Redesigning an antibody Fv against Rickettsia RC1301

A lysine at the end of a strand was the landmark of this site on UPF0235 protein RC1301 from Rickettsia conorii, and both chains of the starting antibody Fv reached it. Every structure and binding change described here was computed, not measured.

Target sequence: MDKFYNYNSSSHQALLSFKVKPNSKQNLISNFVIINNIPYLKLSIKAIPEQGKANEEIINYLAKEWKLSRSNIEIIKGHTHSLKTILIKNINEDYLNLIINSYIK

Starting Fv: VH: EVQLVQSGAEVKKPGASVKVSCKASGYTSTDAISHWVRQAPGQGLEWIGYINLRSGNPTYRRKFQGRVTMTADTSTSTVYMELSSLRSEDTAVYYCARTDEGGDGPSEPYWGQGTLVTVSS VL: DVQVTQSPSSLSASVGDRVTITCRSSQSIQEFLGLNGLSWYLHKPGKAPQLLIYETSNRASGVPDRFSGSGSGTDFTLTISSLQPEDFATYYCQQSDFLYLTFGQGTKVEIK

Binder residues carry HC or LC for the heavy or light chain, and unprefixed residues belong to the target. Numbering runs sequentially along each chain and follows no antibody scheme. The lysine was K77. At the start, the heavy chain covered the stretch from E74 through the loop bearing H79 and H81, while the light chain lay across the strands around N6, L15 and T85.

1. The first variant was HC R54Y + HC G103E + HC D104P + LC L33Y. The arginine had rested on H79, the glycine had made a backbone hydrogen bond with G78, the aspartate had lain against H81 and L83, and the leucine had contacted I38 and K77. Predicted affinity improved slightly over the start, and all four changes were carried forward. HC Y54 kept H79 and added a hydrogen bond to N55, while HC P104 retained the packing on H81 and L83. LC Y33 held only I38, and HC E103 just grazed K77 and H81. CDR-H3 gave up several backbone bonds, but HC D31 gained bonds to H79. The new bonds and a proline-stiffened loop may have outweighed the losses, though no single change could be credited.

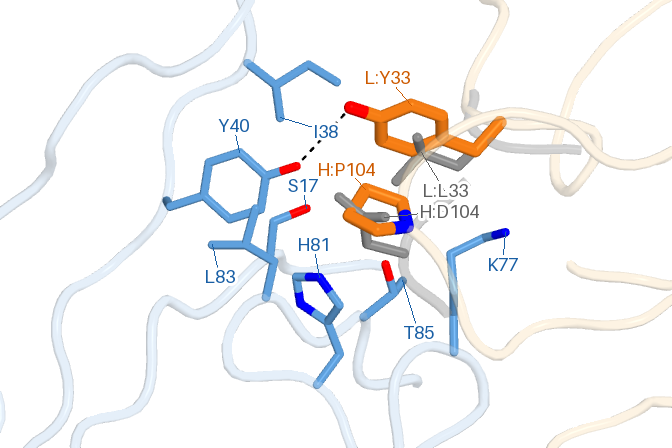
HC D104P and LC L33Y near I38, K77, H81 and L83, with old side chains in gray, new ones in orange and target residues in blue. Only one of the repeated predictions is pictured each time, with dashes for its possible hydrogen bonds; the text counts only contacts that most of the models share.

2. Next came HC Y50N + LC F32Q + LC Y33W + LC F98T. HC Y50 had skimmed L87, LC F32 had packed against L15 and T85, LC Y33 had met I38, and LC F98 had covered N6 to N8, Q13 to L15, and L87. Basically, predicted binding hardly moved, and the changes were dropped. The pose shifted, with LC W33 spreading over K3 to N6 and L15, LC Q32 reaching N37 and I38, LC T98 covering a smaller patch, and HC N50 making no lasting contact. The tryptophan's broad surface may have offset the rings removed elsewhere.

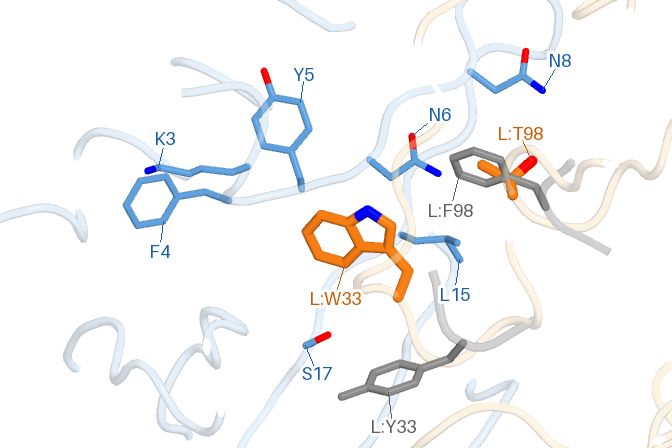
LC F98T and LC Y33W beside K3 to N6, N8 and L15.

3. HC N57K replaced a CDR-H2 asparagine that had only brushed E74. The modelled interface was likely on a par with that of the best design so far, and the asparagine stayed. The lysine hydrogen-bonded to the S71 backbone but also came close to K89, so a new bond and a like-charge repulsion may have roughly cancelled.

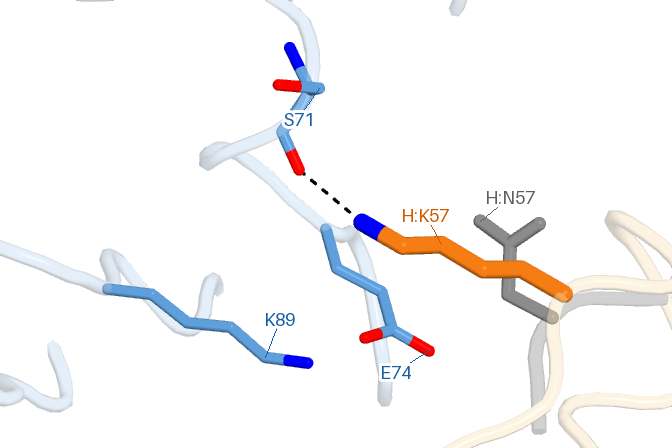
HC N57K with S71, E74 and K89.

4. HC G105D changed a CDR-H3 glycine whose backbone had hydrogen-bonded to K77. Introducing the aspartate lowered predicted binding, and it was not kept. It made only glancing contact with N36 and K77, and the backbone bond was gone. An acid near a lysine looks attractive, but glycine can adopt backbone angles that other residues resist, and the bond may have depended on that freedom.

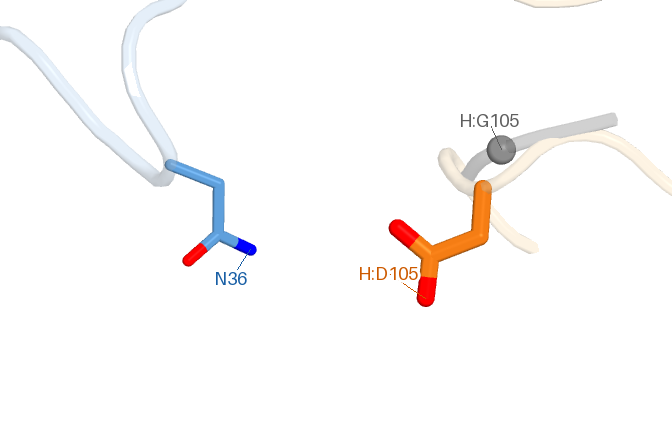
HC G105D next to N36.

5. HC N52E + HC E101L + HC G105D + LC Y33L altered both chains. HC N52 had bonded to E74 and the I75 backbone, HC E101 had formed a salt bridge with K77 and a backbone bond with G78, HC G105 had bonded to K77, and LC Y33 had touched I38. Predicted affinity fell sharply, and the variant was discarded. The Fv took a different pose, with HC E52 at H81 and S82, HC L101 at K19, I35 and L83, LC L33 at F4, Y5 and L16, and HC D105 without a steady partner. Removing links to K77 while putting an acid beside E74 plausibly undermined the original arrangement.

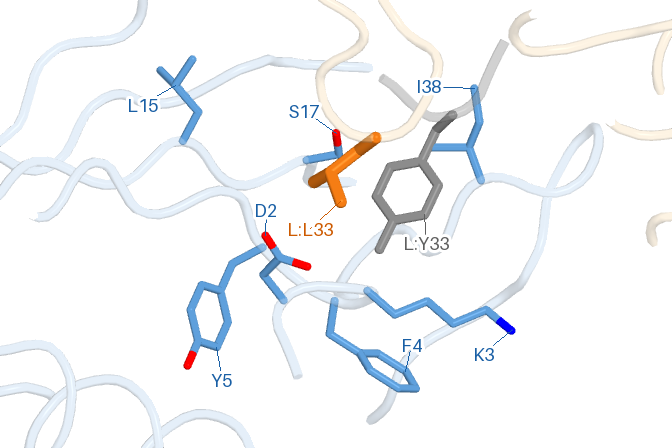
LC Y33L near F4, Y5, L15 and I38, with the old binder laid onto the new pose.

6. In HC I33V + HC E101P + LC F32Y + LC T56A, the isoleucine had grazed I76, the glutamate had held K77 and G78, the phenylalanine had lain on L15 and T85, and the threonine had made no consistent contact. Together they pushed predicted binding far downward, and none was retained. The complex could not be placed reliably, so there were no new contacts to explain the drop. The proline was a reasonable suspect, since it has neither a charge nor a backbone amide hydrogen.

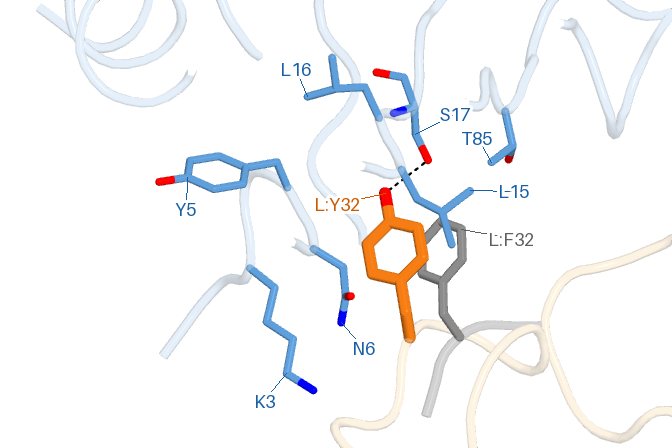
LC F32Y with N6, L15, S17 and T85.

7. HC E101R reversed the charge of the glutamate paired with K77. The modelled interface was likely far worse than that of the best design so far, so the glutamate remained. The arginine still packed against K77 and kept the backbone bond with G78, but it now set one positive charge beside another. With those contacts preserved, the switch from attraction to repulsion was the likeliest cause.

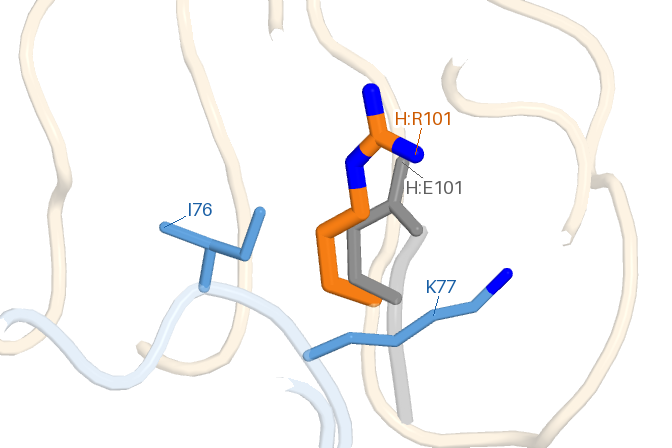
HC E101R beside I76 and K77.

8. LC F98H exchanged the CDR-L3 ring that had covered N6 to N8, Q13 to L15, and L87. Introducing histidine raised predicted binding, and this became the best design so far. It kept most of the packing and added a hydrogen bond to the N6 backbone, while LC N36 also gained a bond to N6. This patch mixed amide side chains and accessible backbone with hydrophobic groups, which probably suited a ring able both to pack and to hydrogen-bond.

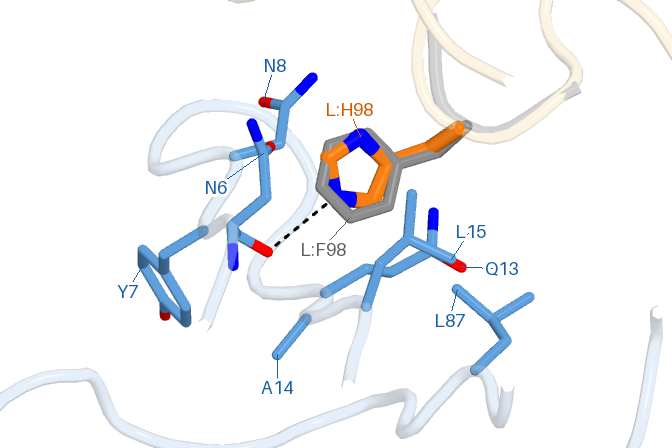
LC F98H among N6 to N8, Q13 to L15, and L87.

9. LC Q27E + LC Q30F + LC F32L + LC L35W reworked CDR-L1. LC Q27 had lightly touched S10, and LC Q30 had skimmed K3, N6 and Y7. LC F32 had packed against N6, L15, L16 and T85, and LC L35 against L15, I76, K77 and T85. Predicted affinity diminished, and the set was left behind. LC E27 bonded to S10 and LC F30 lay on K3 and N6, but LC L32 moved to M1 and P39, LC W35 lost I76, and LC N36 lost its bond to N6. The new peripheral contacts apparently did not repay the disturbed packing around L15.

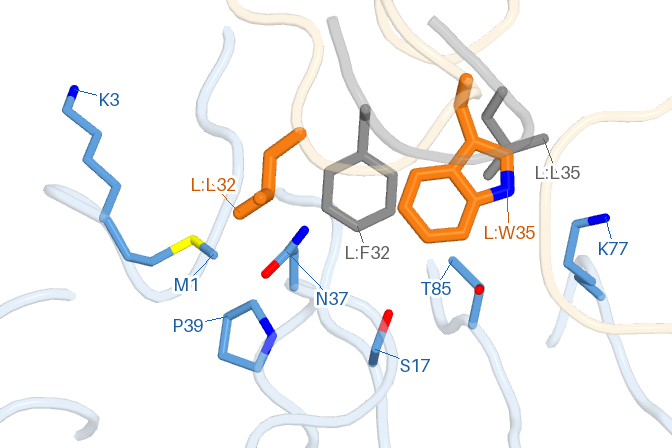
LC F32L and LC L35W with M1, P39, K77 and T85.

10. HC D31S + HC N52I + HC Y54R + HC E101V replaced side chains that had hydrogen-bonded to H79, E74 and N55, respectively, and the one salt-bridged to K77. In short, predicted binding went down, and the changes were not adopted. HC S31 and HC R54 rested on H79, HC I52 on E74, and HC V101 on I76 and H79, with backbone bonds to G78 and H79. All four still touched the target, but their side-chain polar bonds were gone, suggesting that packing was an incomplete substitute here.

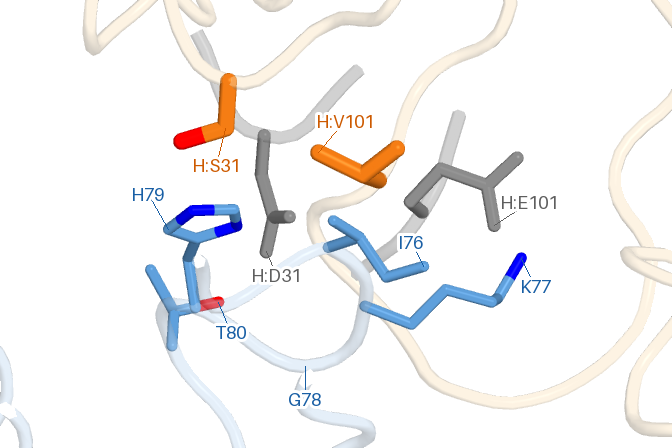
HC E101V and HC D31S along I76 to T80.

11. LC N36D put an acid in place of an asparagine that had hydrogen-bonded to N6. The modelled interface was likely a little better, and the change joined the best design so far. The aspartate itself barely reached N6 and L15. However, the LC G34 backbone gained a bond to K77, and LC H98 added a bond to the Q13 backbone and packing against L87. The benefit therefore seemed indirect, perhaps a small resettling of the light-chain loops.

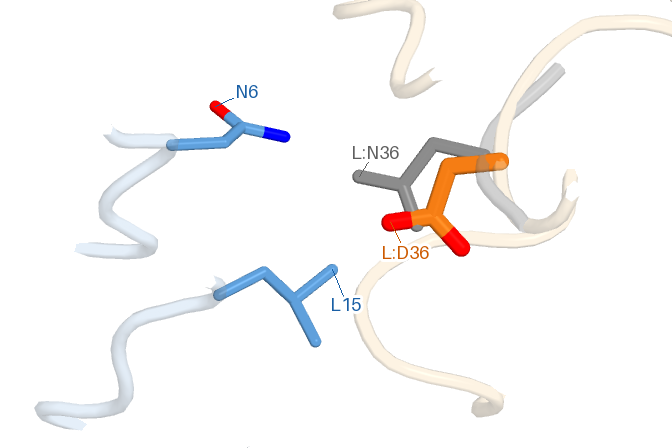
LC N36D near N6 and L15.

12. The next variant was HC A32H + HC I33V + LC F32Y + LC H98F. The alanine had lacked a steady contact, and the isoleucine had brushed I76. LC F32 had sat on N6, L15, L16 and T85, and LC H98 had bonded to the N6 and Q13 backbones. Introducing the set greatly lowered predicted binding, and it was dropped. HC H32 pressed against K77, HC V33 made no stable contact, LC Y32 bonded to S17, and LC F98 kept the packing without the histidine's bonds. HC D31 also loosened from H79, and HC Y54 lost its bond to N55. Losses on both chains probably contributed.

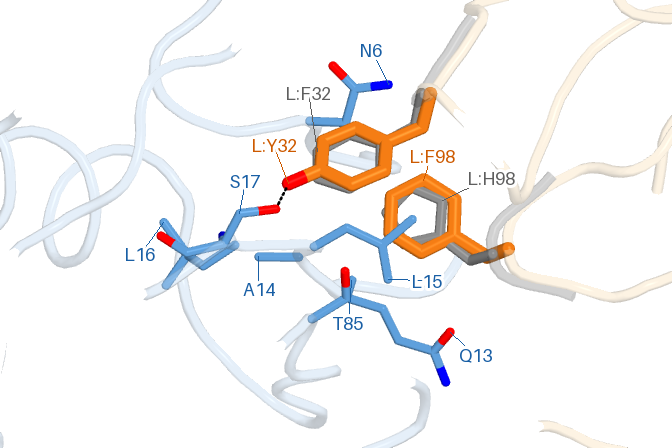
LC H98F and LC F32Y with N6, Q13, L15, S17 and T85.

13. HC P104K replaced the proline lying against H81 and L83. Predicted affinity was much diminished, and the proline was kept. The lysine held only L83, and farther away HC N52 let go of E74, which HC N57 picked up. A more flexible CDR-H3, or a positive charge in the neighbourhood of K77, could have accounted for the drop.

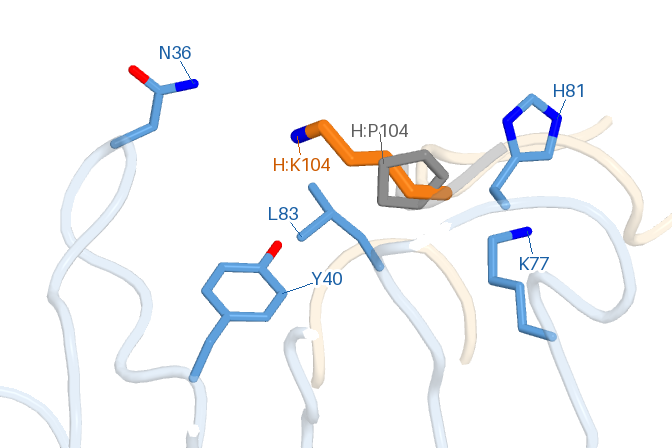
HC P104K with K77, H81 and L83.

14. In HC N57K + LC Q30P + LC G37A + LC H98F, the asparagine had grazed E74, the glutamine had bonded to K3, the glycine had made no regular contact, and the histidine had bonded to N6 and Q13. Basically, the combination pushed predicted binding downward, and it was set aside. HC K57 again bonded to S71 near K89, LC P30 rested on N6, LC A37 found no partner, and LC F98 only packed. Since HC N57K alone had been about neutral, the lost light-chain hydrogen bonds were the likelier cause.

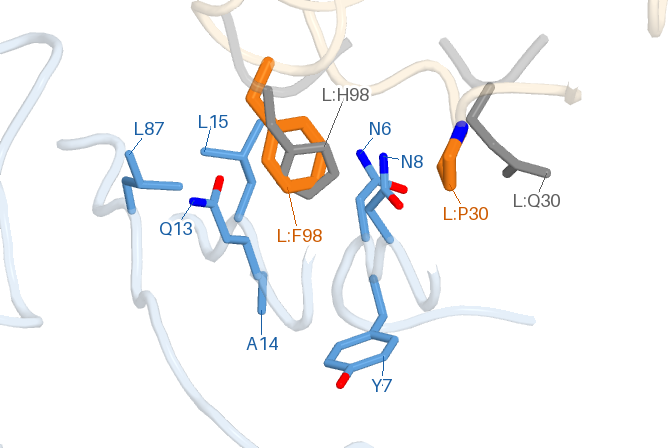
LC H98F and LC Q30P by N6 to N8 and Q13 to L15.

15. LC F32Y, this time alone, added a hydroxyl to the ring lying on N6, L15, L16 and T85. The modelled interface was likely about equal to that of the best design so far, which kept its phenylalanine. The tyrosine retained most of the packing, reached K3 and Y5, and hydrogen-bonded to S17. Those bonds may only have repaid the cost of taking the hydroxyl out of water. This change alone was therefore unlikely to explain the large drops in variants 6 and 12.

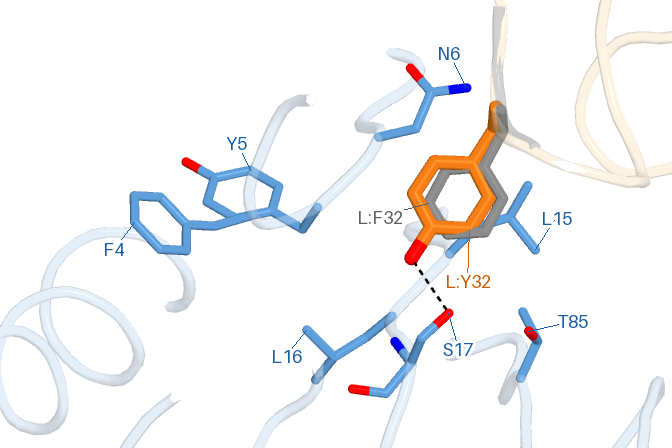
LC F32Y among Y5, N6, L15, L16, S17 and T85.

16. LC E31S + LC S96D + LC H98F + LC Y100R stayed within the light chain. LC E31 and LC Y100 had just reached N6 and Q13, respectively, LC S96 had made no lasting contact, and LC H98 had bonded to the backbone of both target residues. Introducing these changes weakened predicted binding, and none was carried on. LC S31 still skimmed N6, LC D96 and LC R100 had no steady partners, and LC F98 again packed without bonding. Losing the histidine's bonds was the simplest explanation, although the altered charges could also have mattered.

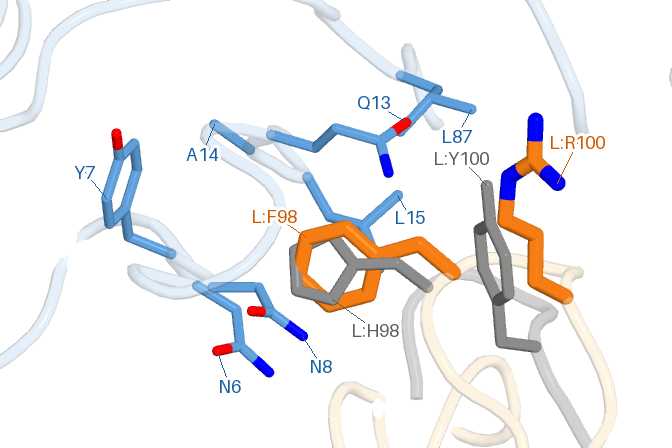
LC H98F and LC Y100R with N6, N8, Q13, L15 and L87.

17. HC E101I put a hydrophobic side chain in place of the glutamate that had engaged K77 and G78. Predicted affinity declined, and the change was not kept. The isoleucine packed against I76 and K77 and made backbone bonds with G78 and H79, but it could not form the salt bridge. The penalty was smaller than with arginine, consistent with a position that preferred a negative charge to none, and none to a positive one.

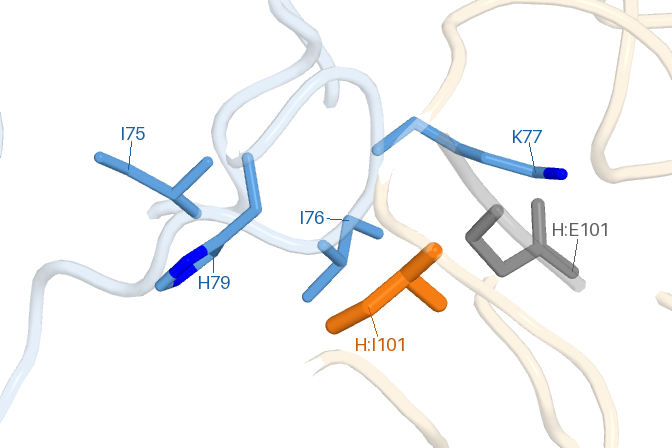
HC E101I alongside I75, I76, K77 and H79.

The best design overall was variant 11, carrying HC R54Y + HC G103E + HC D104P + LC L33Y + LC N36D + LC F98H. Its predicted binding was far better than that of the start, and its interface was modelled with confidence.

Final Fv: VH: EVQLVQSGAEVKKPGASVKVSCKASGYTSTDAISHWVRQAPGQGLEWIGYINLYSGNPTYRRKFQGRVTMTADTSTSTVYMELSSLRSEDTAVYYCARTDEGEPGPSEPYWGQGTLVTVSS VL: DVQVTQSPSSLSASVGDRVTITCRSSQSIQEFYGLDGLSWYLHKPGKAPQLLIYETSNRASGVPDRFSGSGSGTDFTLTISSLQPEDFATYYCQQSDHLYLTFGQGTKVEIK

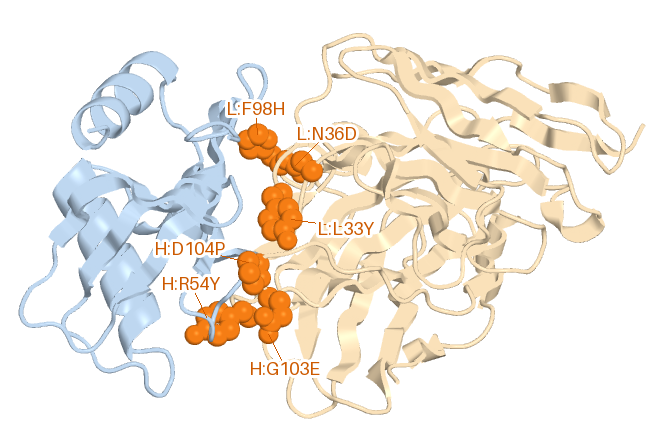
The whole final complex, with the target in pale blue, the binder in pale orange and the side chains that differ from the start as orange spheres.

The predictions favored a binder that surrounded K77, with a glutamate at HC 101 for the salt bridge and backbone hydrogen bonds from HC E103, HC G105 and LC G34. They preferred proline to lysine at HC 104, against H81 and L83, and glycine to aspartate at HC 105. Alongside these, they favored hydrogen-bonding side chains at HC 31, 52 and 54, facing H79, E74 and N55, although those positions were only changed in groups.

On the light chain, the clearest preference was for histidine at LC 98, which both packed and bonded to the target backbone, with a slight further gain from aspartate at LC 36. The surface around L15 and T85 accepted either phenylalanine or tyrosine at LC 32, supported by leucine at LC 35. The things to avoid were removing or reversing the charge at HC 101, putting lysine at HC 104 or aspartate at HC 105, and trading established polar bonds for packing alone. Extra hydrogen bonds to S17 or S71 brought no predicted gain by themselves.